The target is a periplasmic protein from Pseudomonadota, and the binder is a nanobody. Residues are numbered sequentially along each chain.

Target sequence: MNIRTAFALCAIALSAAAAAYAKEIKIDANNTPYSEADAQKLAATAVGMGVKEPISLNGGSGSITVSGSSATQCVFKVGNGGALQIQGLNCK

Starting nanobody, the first current lead: QVQLQESGGGLVQAGGSLRLSCAASGRTFSISDIGWFRQAPGKEREFVAAINWSSGSTNYADSVKGRFTISRDNAKNTVYLQMNSLKPEDTAVYYCAAETGSSSGILYEYWGQGTQVTVSS

Predicted structure:
């Protein structure tokens, strides 16, 4: 009996599972023109401020509203250019 | 890509001091800013202090100026929040957060799990 192969990596698998769930924010809706990378930054900031997944990004004139399953919403003020330029944030 | 772990929270009497630590790991060379936020029960999370990784420039909320000091230890990839003259109003869960890439001072993408600070009167 090979005890080296019999010892399961269950503890390592549990550690990998914990690390795996920490990376990407679930975004169900995004009507903004920004890249997925920028959308993830906006979502991650909003989640840190109390917005709960799944996330919706709703673009308006000069603003992005980030909302989810909780009551908290965050509104980012943005510049007029094609690139994301954050000018302010208000969460309530 | 960046992981943050807070420590140093606890129970302290009003007028006392605590030092919080935020240990960063992963792609720490990409960090542009580290900030501290706090959230009391039933209240919104609020900004406390931030430090720019490269310049060392600091910024504080008005409610903590003169009492709290943020600092960085480059060798340990750790940011500290020294909290002096603590008040019951400082009772909250304290979170560290990191911005990577360009510094906006607003987009904090990575967050720790928080450490409880309780200030008794």
């Amino acid at each position: 009996m090979n005890i080296r192969t019999a010892f399961a990596l269950c503890a390592i698998a549990l550690s990998a599972a914990a690390a795996a769930y920490a990376k990407e924010i679930k975004i169900d809706a995004n009507n903004t023109p920004y890249s997925e990378a920028d959308a993830q930054k906006l979502a991650a900031t909003a989640v840190g401020m109390g917005v709960k997944e799944p996330i919706s990004l709703n673009g308006g004139s000069g603003s992005i509203t980030v909302s989810g399953s909780s009551a908290t919403q965050c509104v980012f003020k943005v510049g007029n250019g094609g690139a994301l330029q954050i000018q302010g944030l208000n969460c309530k | 890509q960046v992981q943050l772990q807070e420590s140093g929270g606890g129970l302290v009497q009003a007028g006392g001091s605590l030092r919080l630590s935020c240990a960063a790991s992963g792609r720490t060379f990409s960090i542009s800013d580290i900030g501290w936020f706090r959230q009391a029960p039933g209240k919104e999370r609020e900004f406390v202090a931030a430090i720019n990784w490269s310049s060392g420039s600091t910024n504080y909320a008005d409610s903590v100026k003169g009492r709290f000091t943020i600092s960085r230890d480059n060798a340990k990839n750790t940011v500290y929040l020294q909290m002096n003259s603590l008040k019951p109003e400082d009772t909250a869960v304290y979170y560290c957060a990191a911005e990577t890439g360009s510094s906006s001072g607003i987009l904090y993408e990575y967050w720790g799990q928080g450490t409880q600070v309780t200030v008794s009167s």

Every structure and every change in binding described here is computed by a model that scores predicted interfaces; none of it is measured.

## Variant 1: E109L

Q: Tell me what E109L, a substitution in the binder's CDR3, does to affinity for the target.

A: It lowers it, by a large predicted margin. In the current lead, E109 lies against K41 of the target. With L109 the model no longer settles on a reliable placement for the binder, so there are no new contacts to read. A likely reason is polarity: leucine offers nothing polar to a positively charged lysine. The starting nanobody remains the current lead.

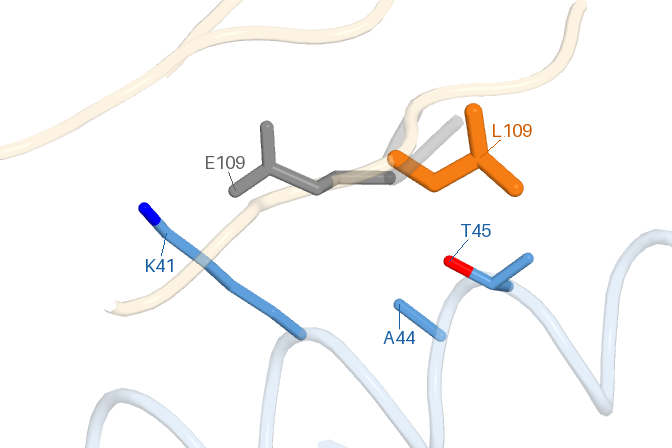
Close-up of E109L laid onto the earlier design's pose, with the old side chain gray, the new one orange and target residues K41, A44 and T45 blue. Throughout, dashed lines are the polar contacts of just the one model drawn; some don't hold up in repeat predictions, and the text doesn't count them.

## Variant 2: Y108F

Q: Would Y108F, one position earlier in CDR3, disrupt binding to the target?

A: No, the model predicts that it enhances binding. The backbone of residue 108 hydrogen-bonds to target T45 before and after, so that link does not depend on the tyrosine's hydroxyl. The binder shifts in its pose, and three binder residues pick up target K41: E99 through a salt bridge, T100 and S102 through backbone hydrogen bonds. These new links to a charged lysine probably account for the gain. Y108F is carried forward, and the current lead now has F108.

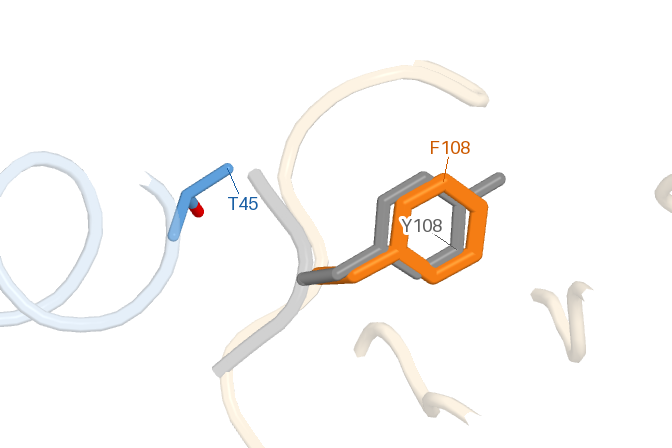
Close-up of Y108F, with the old binder laid onto the new pose and target residue T45 drawn.

## Variant 3: S104M

Q: Should I expect S104M, in the middle of CDR3, to boost binding?

A: No, expect a decline, though the predicted loss is not a large one. S104 only grazes target I86. M104 reaches D38 and L84 and forms a backbone-to-backbone hydrogen bond with I86. The pose shifts, however, and I106 gives up its packing against target I86 and Q87, while L107 trades T45 for L42. The likely reading is that the long, greasy methionine gains contacts at its neighbors' expense. The current lead keeps S104.

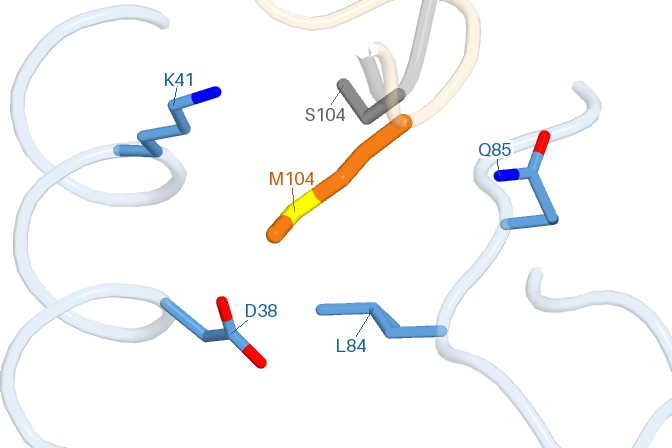
Close-up of S104M, with the old binder laid onto the new pose and target residues D38, K41, L84 and Q85 drawn.

## Variant 4: S103D + I106Y

Q: Would the binder bind better or worse after S103D + I106Y, both in CDR3?

A: Worse, apparently, by a plain predicted margin. S103 has no steady target contact in the current lead, and D103 manages only a glancing one with Q85. The bigger change is at 106: I106 packs along target residues I86 to L89, whereas Y106 merely brushes T45 and I86. That lost packing plausibly explains the decline, but the pair does not show which substitution causes it. The current lead stands.

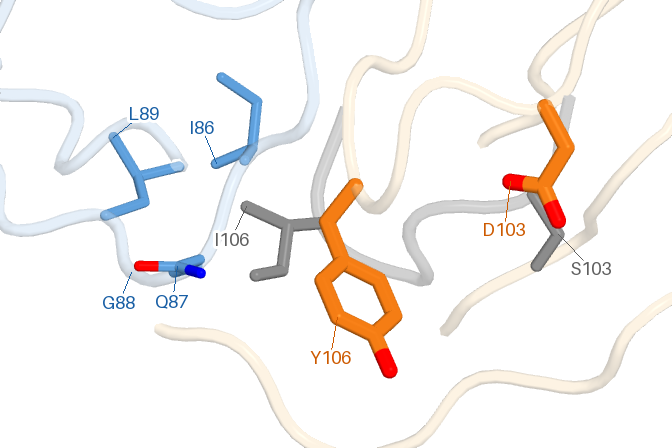
Close-up of S103D + I106Y, with target residues I86, Q87, G88 and L89 drawn.

## Variant 5: S103D + E109P

Q: Would ordering S103D + E109P give me a better binder than I have now?

A: No, a worse binder, and by a wide margin in the prediction. Before the change, E109 sits against target K41 and S103 touches nothing steadily. Afterwards the model cannot place the binder with confidence, so neither D103 nor P109 has contacts worth interpreting. The pair alone cannot say which substitution does the damage. The current lead is unchanged.

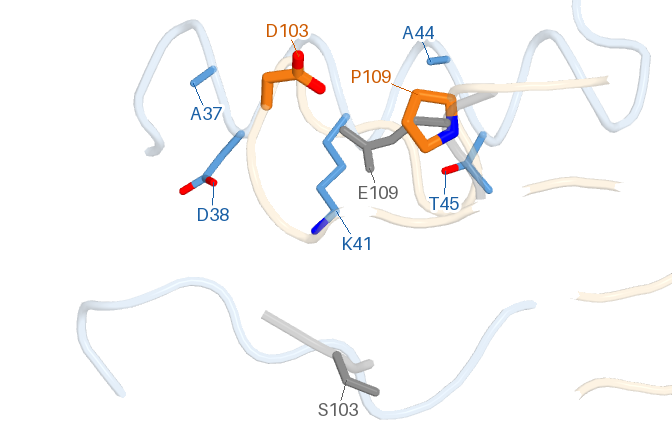
Close-up of S103D + E109P laid onto the earlier design's pose, with target residues A37, D38, K41, A44 and T45 drawn.

## Variant 6: S104M + I106Y

Q: Weaker or stronger: the binder with S104M + I106Y?

A: Neither; predicted affinity stays about the same. M104 again reaches target D38 and L84 and pairs its backbone with that of I86. This time residue 106 holds its ground, with Y106 covering I86, Q87, G88 and L89 just as I106 does in the current lead. S104M alone is predicted to weaken binding, so the tyrosine seems to offset that cost, perhaps because its large aromatic ring keeps the strand covered. With no gain, the current lead stays.

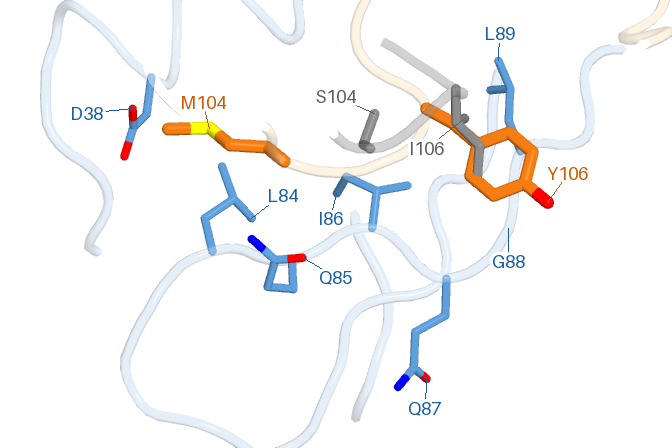
Close-up of S104M + I106Y, with target residues D38, L84, Q85, I86, Q87, G88 and L89 drawn.

## Variant 7: E109P

Q: Tell me what E109P, on its own this time, does to affinity for the target.

A: It lowers it, and the predicted drop is large. E109's contact with target K41 is replaced by a binder the model cannot dock dependably. Proline removes both charge and polarity beside the lysine, which may contribute, but the contacts do not settle the matter. In this setting P109 is enough by itself to cause a collapse like the one seen with S103D + E109P. E109 stays in the current lead.

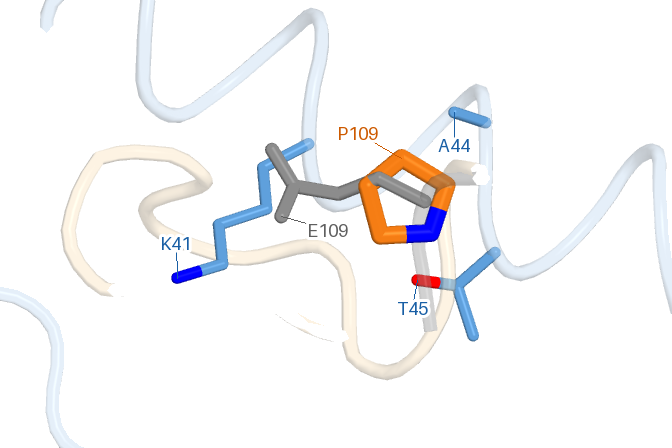
Close-up of E109P laid onto the earlier design's pose, with target residues K41, A44 and T45 drawn.

## Variant 8: S103D + S104M

Q: Would S103D + S104M, two neighbors in CDR3, disrupt binding to the target?

A: Yes, binding is disrupted, severely so in the prediction. The current lead has little here to lose: S103 makes no steady contact and S104 skims I86. Yet the model finds no dependable pose for the pair. S104M alone costs less, so adding D103 appears to make matters worse, though the contacts do not show why. The current lead holds.

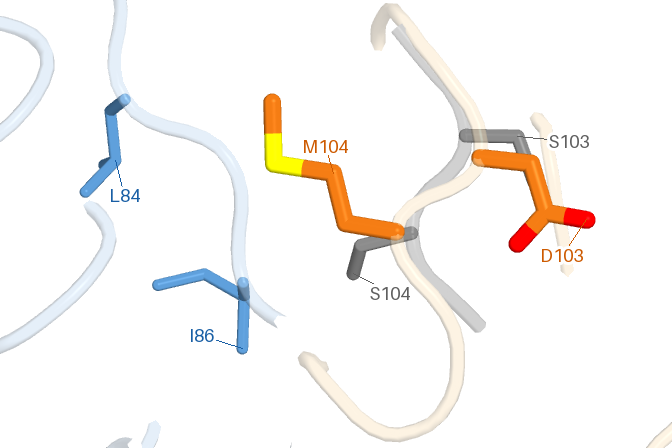
Close-up of S103D + S104M laid onto the earlier design's pose, with target residues L84 and I86 drawn.

## Variant 9: I106L + L107Q

Q: Should I expect I106L + L107Q to boost binding?

A: No, expect a decline, and a large one by the model's reckoning. In the current lead, I106 packs along target I86 to L89, and L107 nestles against K41, T45, F76 and I86. The variant has no trustworthy pose, so all of that becomes unreadable. Glutamine puts a polar group where L107 met greasy F76 and I86, which is a plausible cause, but I106L is never separated from it. The current lead remains.

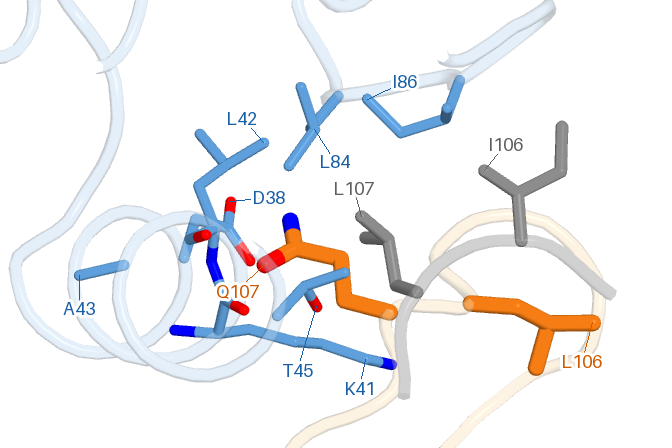
Close-up of I106L + L107Q laid onto the earlier design's pose, with target residues D38, K41, L42, A43, T45, L84 and I86 drawn.

## Variant 10: F108I

Q: Would the binder bind better or worse after F108I?

A: Worse, apparently, and by a large predicted margin. F108's recorded contact is a backbone hydrogen bond to target T45, which isoleucine could in principle also make. Even so, the model loses confidence in the whole placement. That suggests the side chain matters too, possibly because position 108 needs an aromatic ring. F108 is retained.

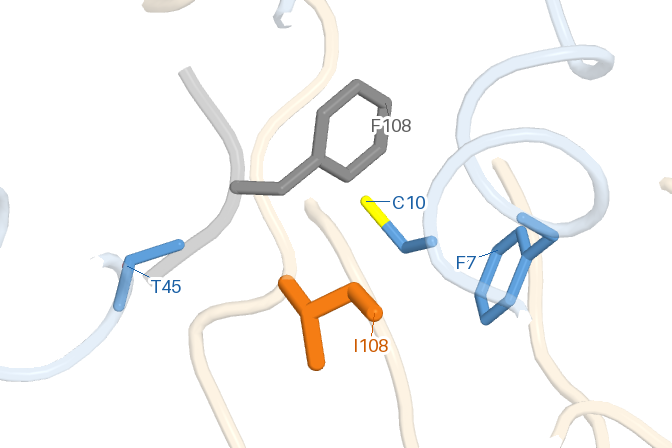
Close-up of F108I, with target residues F7, C10 and T45 drawn.

## Variant 11: L107V + E109P

Q: Would ordering L107V + E109P give me a better binder than I have now?

A: No, a much worse binder is predicted. L107's packing on target K41, T45, F76 and I86 and E109's contact with K41 both give way to an unreliable pose. E109P alone already produces this result against the same lead, so the variant says little about V107, good or bad. Nothing is carried forward.

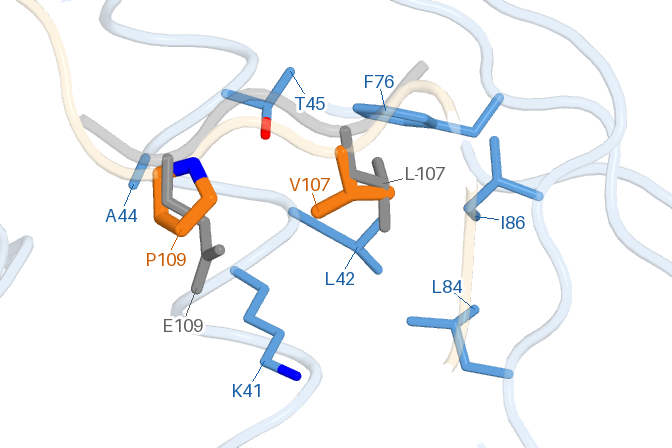
Close-up of L107V + E109P, with target residues K41, L42, A44, T45, F76, L84 and I86 drawn.

## Variant 12: F108L

Q: Weaker or stronger: the binder with F108L?

A: Weaker, by a large margin in the prediction. As with isoleucine, the backbone link from residue 108 to target T45 disappears along with any dependable pose. Leucine is greasy like phenylalanine but has no ring, which strengthens the inference that this position favors an aromatic side chain. The current lead keeps F108.

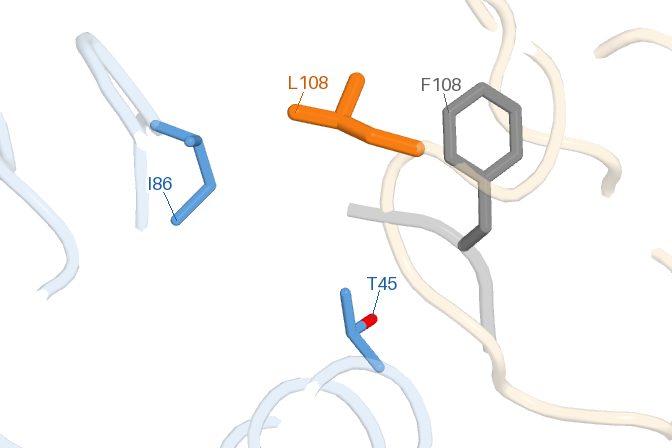
Close-up of F108L, with target residues T45 and I86 drawn.

## Variant 13: E109Q

Q: Tell me what E109Q does to affinity for the target.

A: It leaves it about unchanged, according to the model. Q109 still rests against target K41 and adds A44, while nearby L107 lets go of T45. Glutamine is close to glutamate in size and stays polar without the charge, so a negative charge at 109 is probably not essential. A tie does not displace the current lead, which keeps E109.

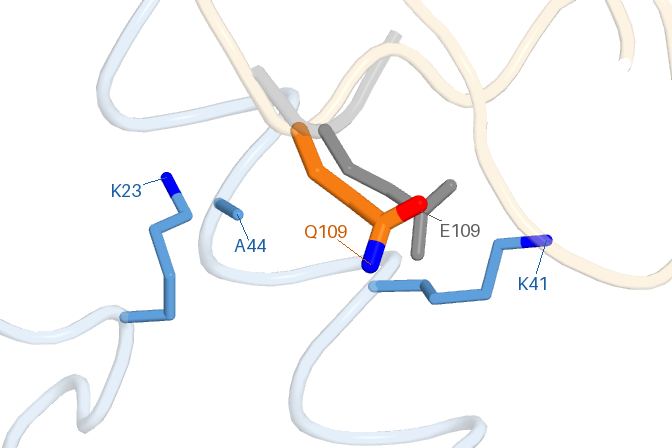
Close-up of E109Q, with target residues K23, K41 and A44 drawn.

## Variant 14: T100I

Q: Would T100I, near the start of CDR3, disrupt binding to the target?

A: Yes, binding is badly disrupted in the prediction. T100 hydrogen-bonds to target K41 through its backbone, and with I100 the model has no firm pose in which to find that bond. Isoleucine swaps a polar side chain for a greasy one, but since the recorded bond comes from the backbone, the contacts do not really explain the loss. T100 stays.

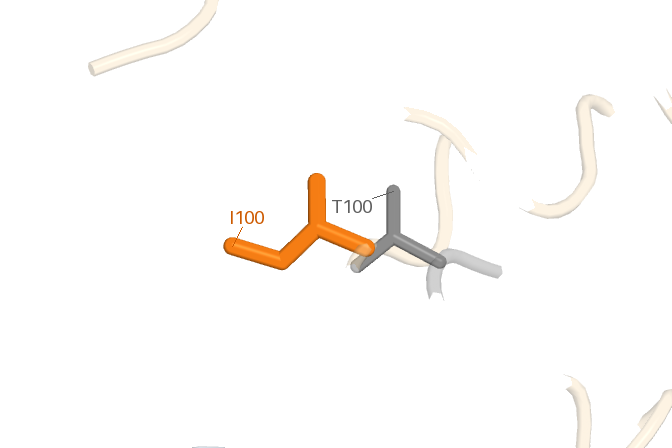
Close-up of T100I, with no target residue close enough to be drawn.

## Variant 15: S104M + E109P

Q: Should I expect S104M + E109P to boost binding?

A: No, expect a steep decline, if the model is right. S104's slight touch on target I86 and E109's contact with K41 are both replaced by an uncertain placement. S104M alone costs less than this, while E109P alone costs about as much, so P109 is the likelier source of the trouble. The current lead is unchanged.

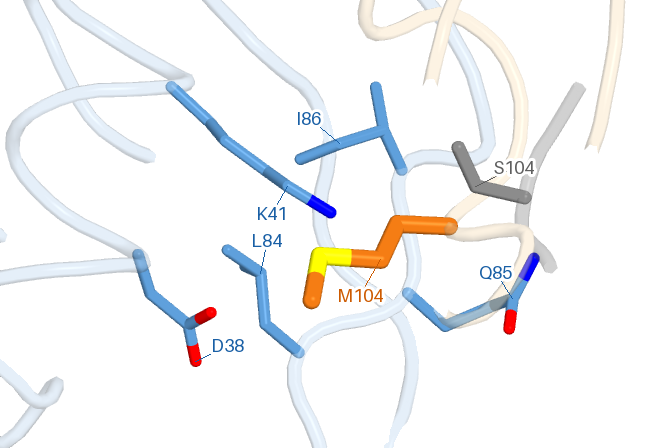
Close-up of S104M + E109P, with target residues D38, K41, L84, Q85 and I86 drawn.

## Variant 16: S104M + L107V

Q: Would the binder bind better or worse after S104M + L107V?

A: Better, by a plain predicted margin. M104 now packs among target Y34, D38, K41 and L42 and pairs its backbone with that of I86. V107 keeps K41 and I86 but drops T45 and F76, and I106 loses its packing on I86, G88 and L89. In the shifted pose, framework residues F37, E44 and R45 gain L89, C91 and M49 respectively. S104M alone is predicted to hurt, so the pairing matters; perhaps the smaller valine makes room for methionine. Both substitutions enter the current lead.

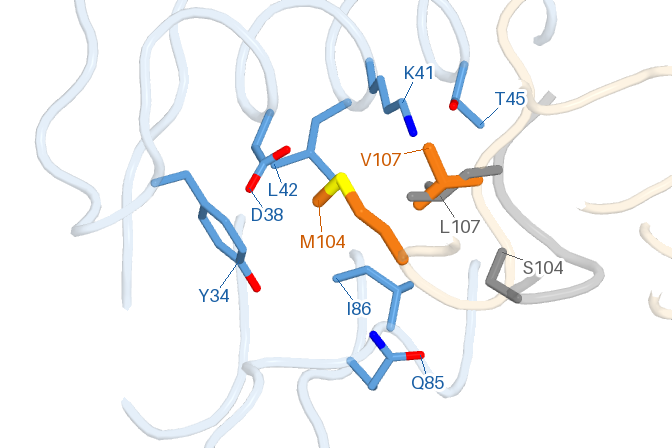
Close-up of S104M + L107V, with target residues Y34, D38, K41, L42, T45, Q85 and I86 drawn.

## Variant 17: G105H + I106W

Q: Would ordering G105H + I106W give me a better binder than I have now?

A: No, a far worse binder is predicted. In the current lead, G105 makes a backbone hydrogen bond to target Q85, while I106 pairs backbones with I86 and packs on Q87. None of this can be traced in the variant, whose pose is not dependable. Both newcomers are much bulkier, so crowding is a fair guess, but the pair does not reveal which one is at fault. The current lead keeps G105 and I106.

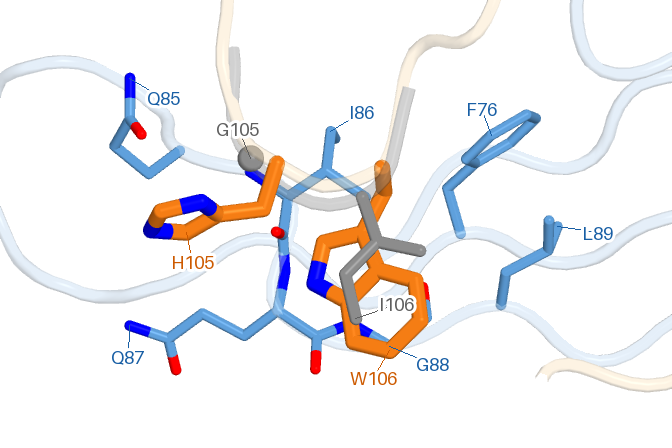
Close-up of G105H + I106W laid onto the earlier design's pose, with target residues F76, Q85, I86, Q87, G88 and L89 drawn.

## Variant 18: E99D + E109P

Q: Weaker or stronger: the binder with E99D + E109P?

A: Stronger, by a plain predicted margin. D99 keeps the salt bridge to target K41 and also packs against it, and P109 rests on the same lysine. E44 gains T72, while S102 loses its backbone bond to K41 and F108 its backbone pairing with T45. Aspartate preserves the negative charge that K41 favors, which may help P109 fit here. But the lead has also changed at 104 and 107 since P109 last failed, so the credit cannot be assigned. Both substitutions are carried forward.

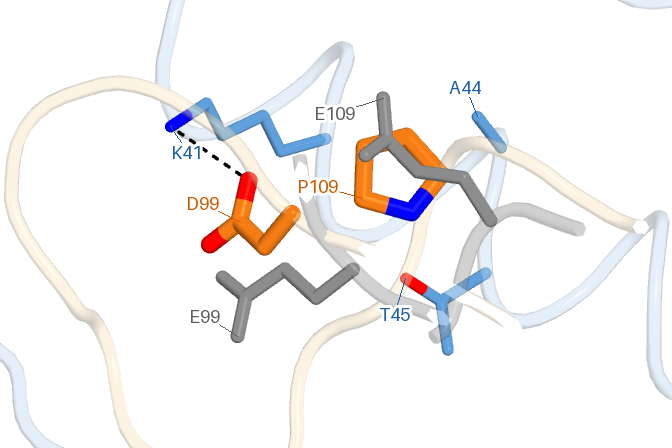
Close-up of E99D + E109P, with target residues K41, A44 and T45 drawn.

## Variant 19: I106Y

Q: Tell me what I106Y does to affinity for the target.

A: It raises it, by a plain predicted margin. Residue 106 keeps its backbone-to-backbone hydrogen bond with target I86. Its side chain trades packing on Q87 and L89 for packing on I86, Q87 and G88. Elsewhere, E44 no longer packs on T72, and M104 releases K41 and L42. Tyrosine's broad aromatic ring probably suits this strand well enough to outweigh those losses. I106Y joins the current lead.

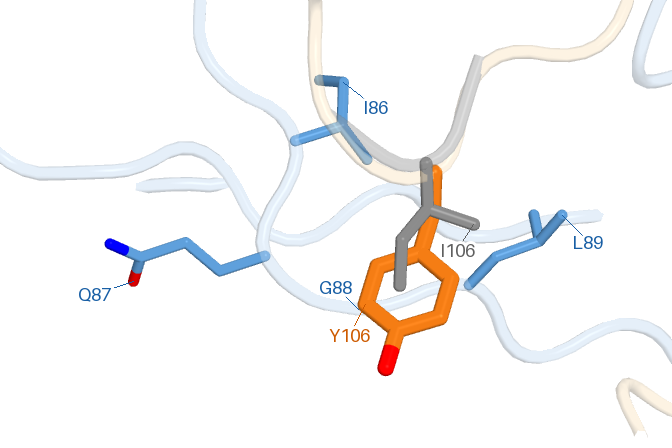
Close-up of I106Y, with target residues I86, Q87, G88 and L89 drawn.

## The best design

The last variant is the best overall. It combines E99D, S104M, I106Y, L107V, Y108F and E109P, and is predicted to bind far better than the starting nanobody, with a confidently modelled interface.

Best nanobody sequence: QVQLQESGGGLVQAGGSLRLSCAASGRTFSISDIGWFRQAPGKEREFVAAINWSSGSTNYADSVKGRFTISRDNAKNTVYLQMNSLKPEDTAVYYCAADTGSSMGYVFPYWGQGTQVTVSS

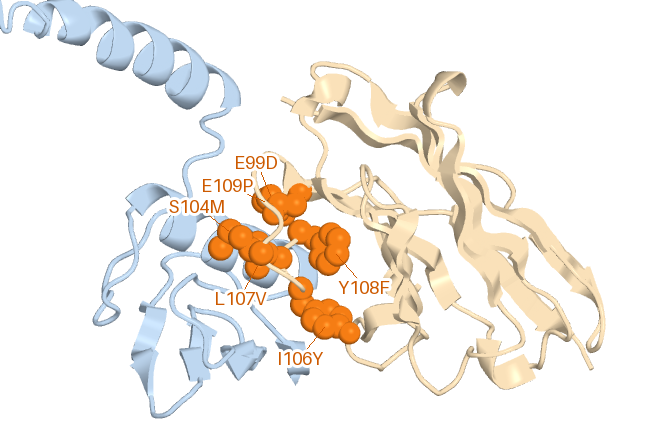
The whole complex, target pale blue and binder pale orange, with the side chains that differ from the start shown as orange spheres.

## What this target wants from a binder

The predictions favor a CDR3 that does two jobs: engage the target's K41 and cover its strand from I86 to G88.

For K41, they favor a negative charge at binder position 99, where glutamate and aspartate both form the salt bridge. T100 adds a backbone hydrogen bond and is best left alone, since isoleucine there is predicted to be ruinous. At 109, glutamate and glutamine are interchangeable in the one direct comparison, and leucine fails. Proline fails in the earlier lead but works alongside D99, M104 and V107, so its value depends on its surroundings.

For the strand, tyrosine at 106 is the favored side chain, provided its neighbors let it pack. Methionine at 104 pays off with valine at 107 but not alone. Position 108 favors phenylalanine over tyrosine, and both isoleucine and leucine fail there.

Some warnings stay tentative because the substitutions came in pairs. Aspartate at 103 never appears in an improved variant, but it is never tried alone. The same caution applies to glutamine at 107 and to bulky residues at 105 and 106 together.

The framework also contributes: F37 and W111 pack on target M49, R45 hydrogen-bonds to the backbone of G48, and E44 meets T72 and K92. None of these is varied here, so the predictions support keeping them without showing what could replace them.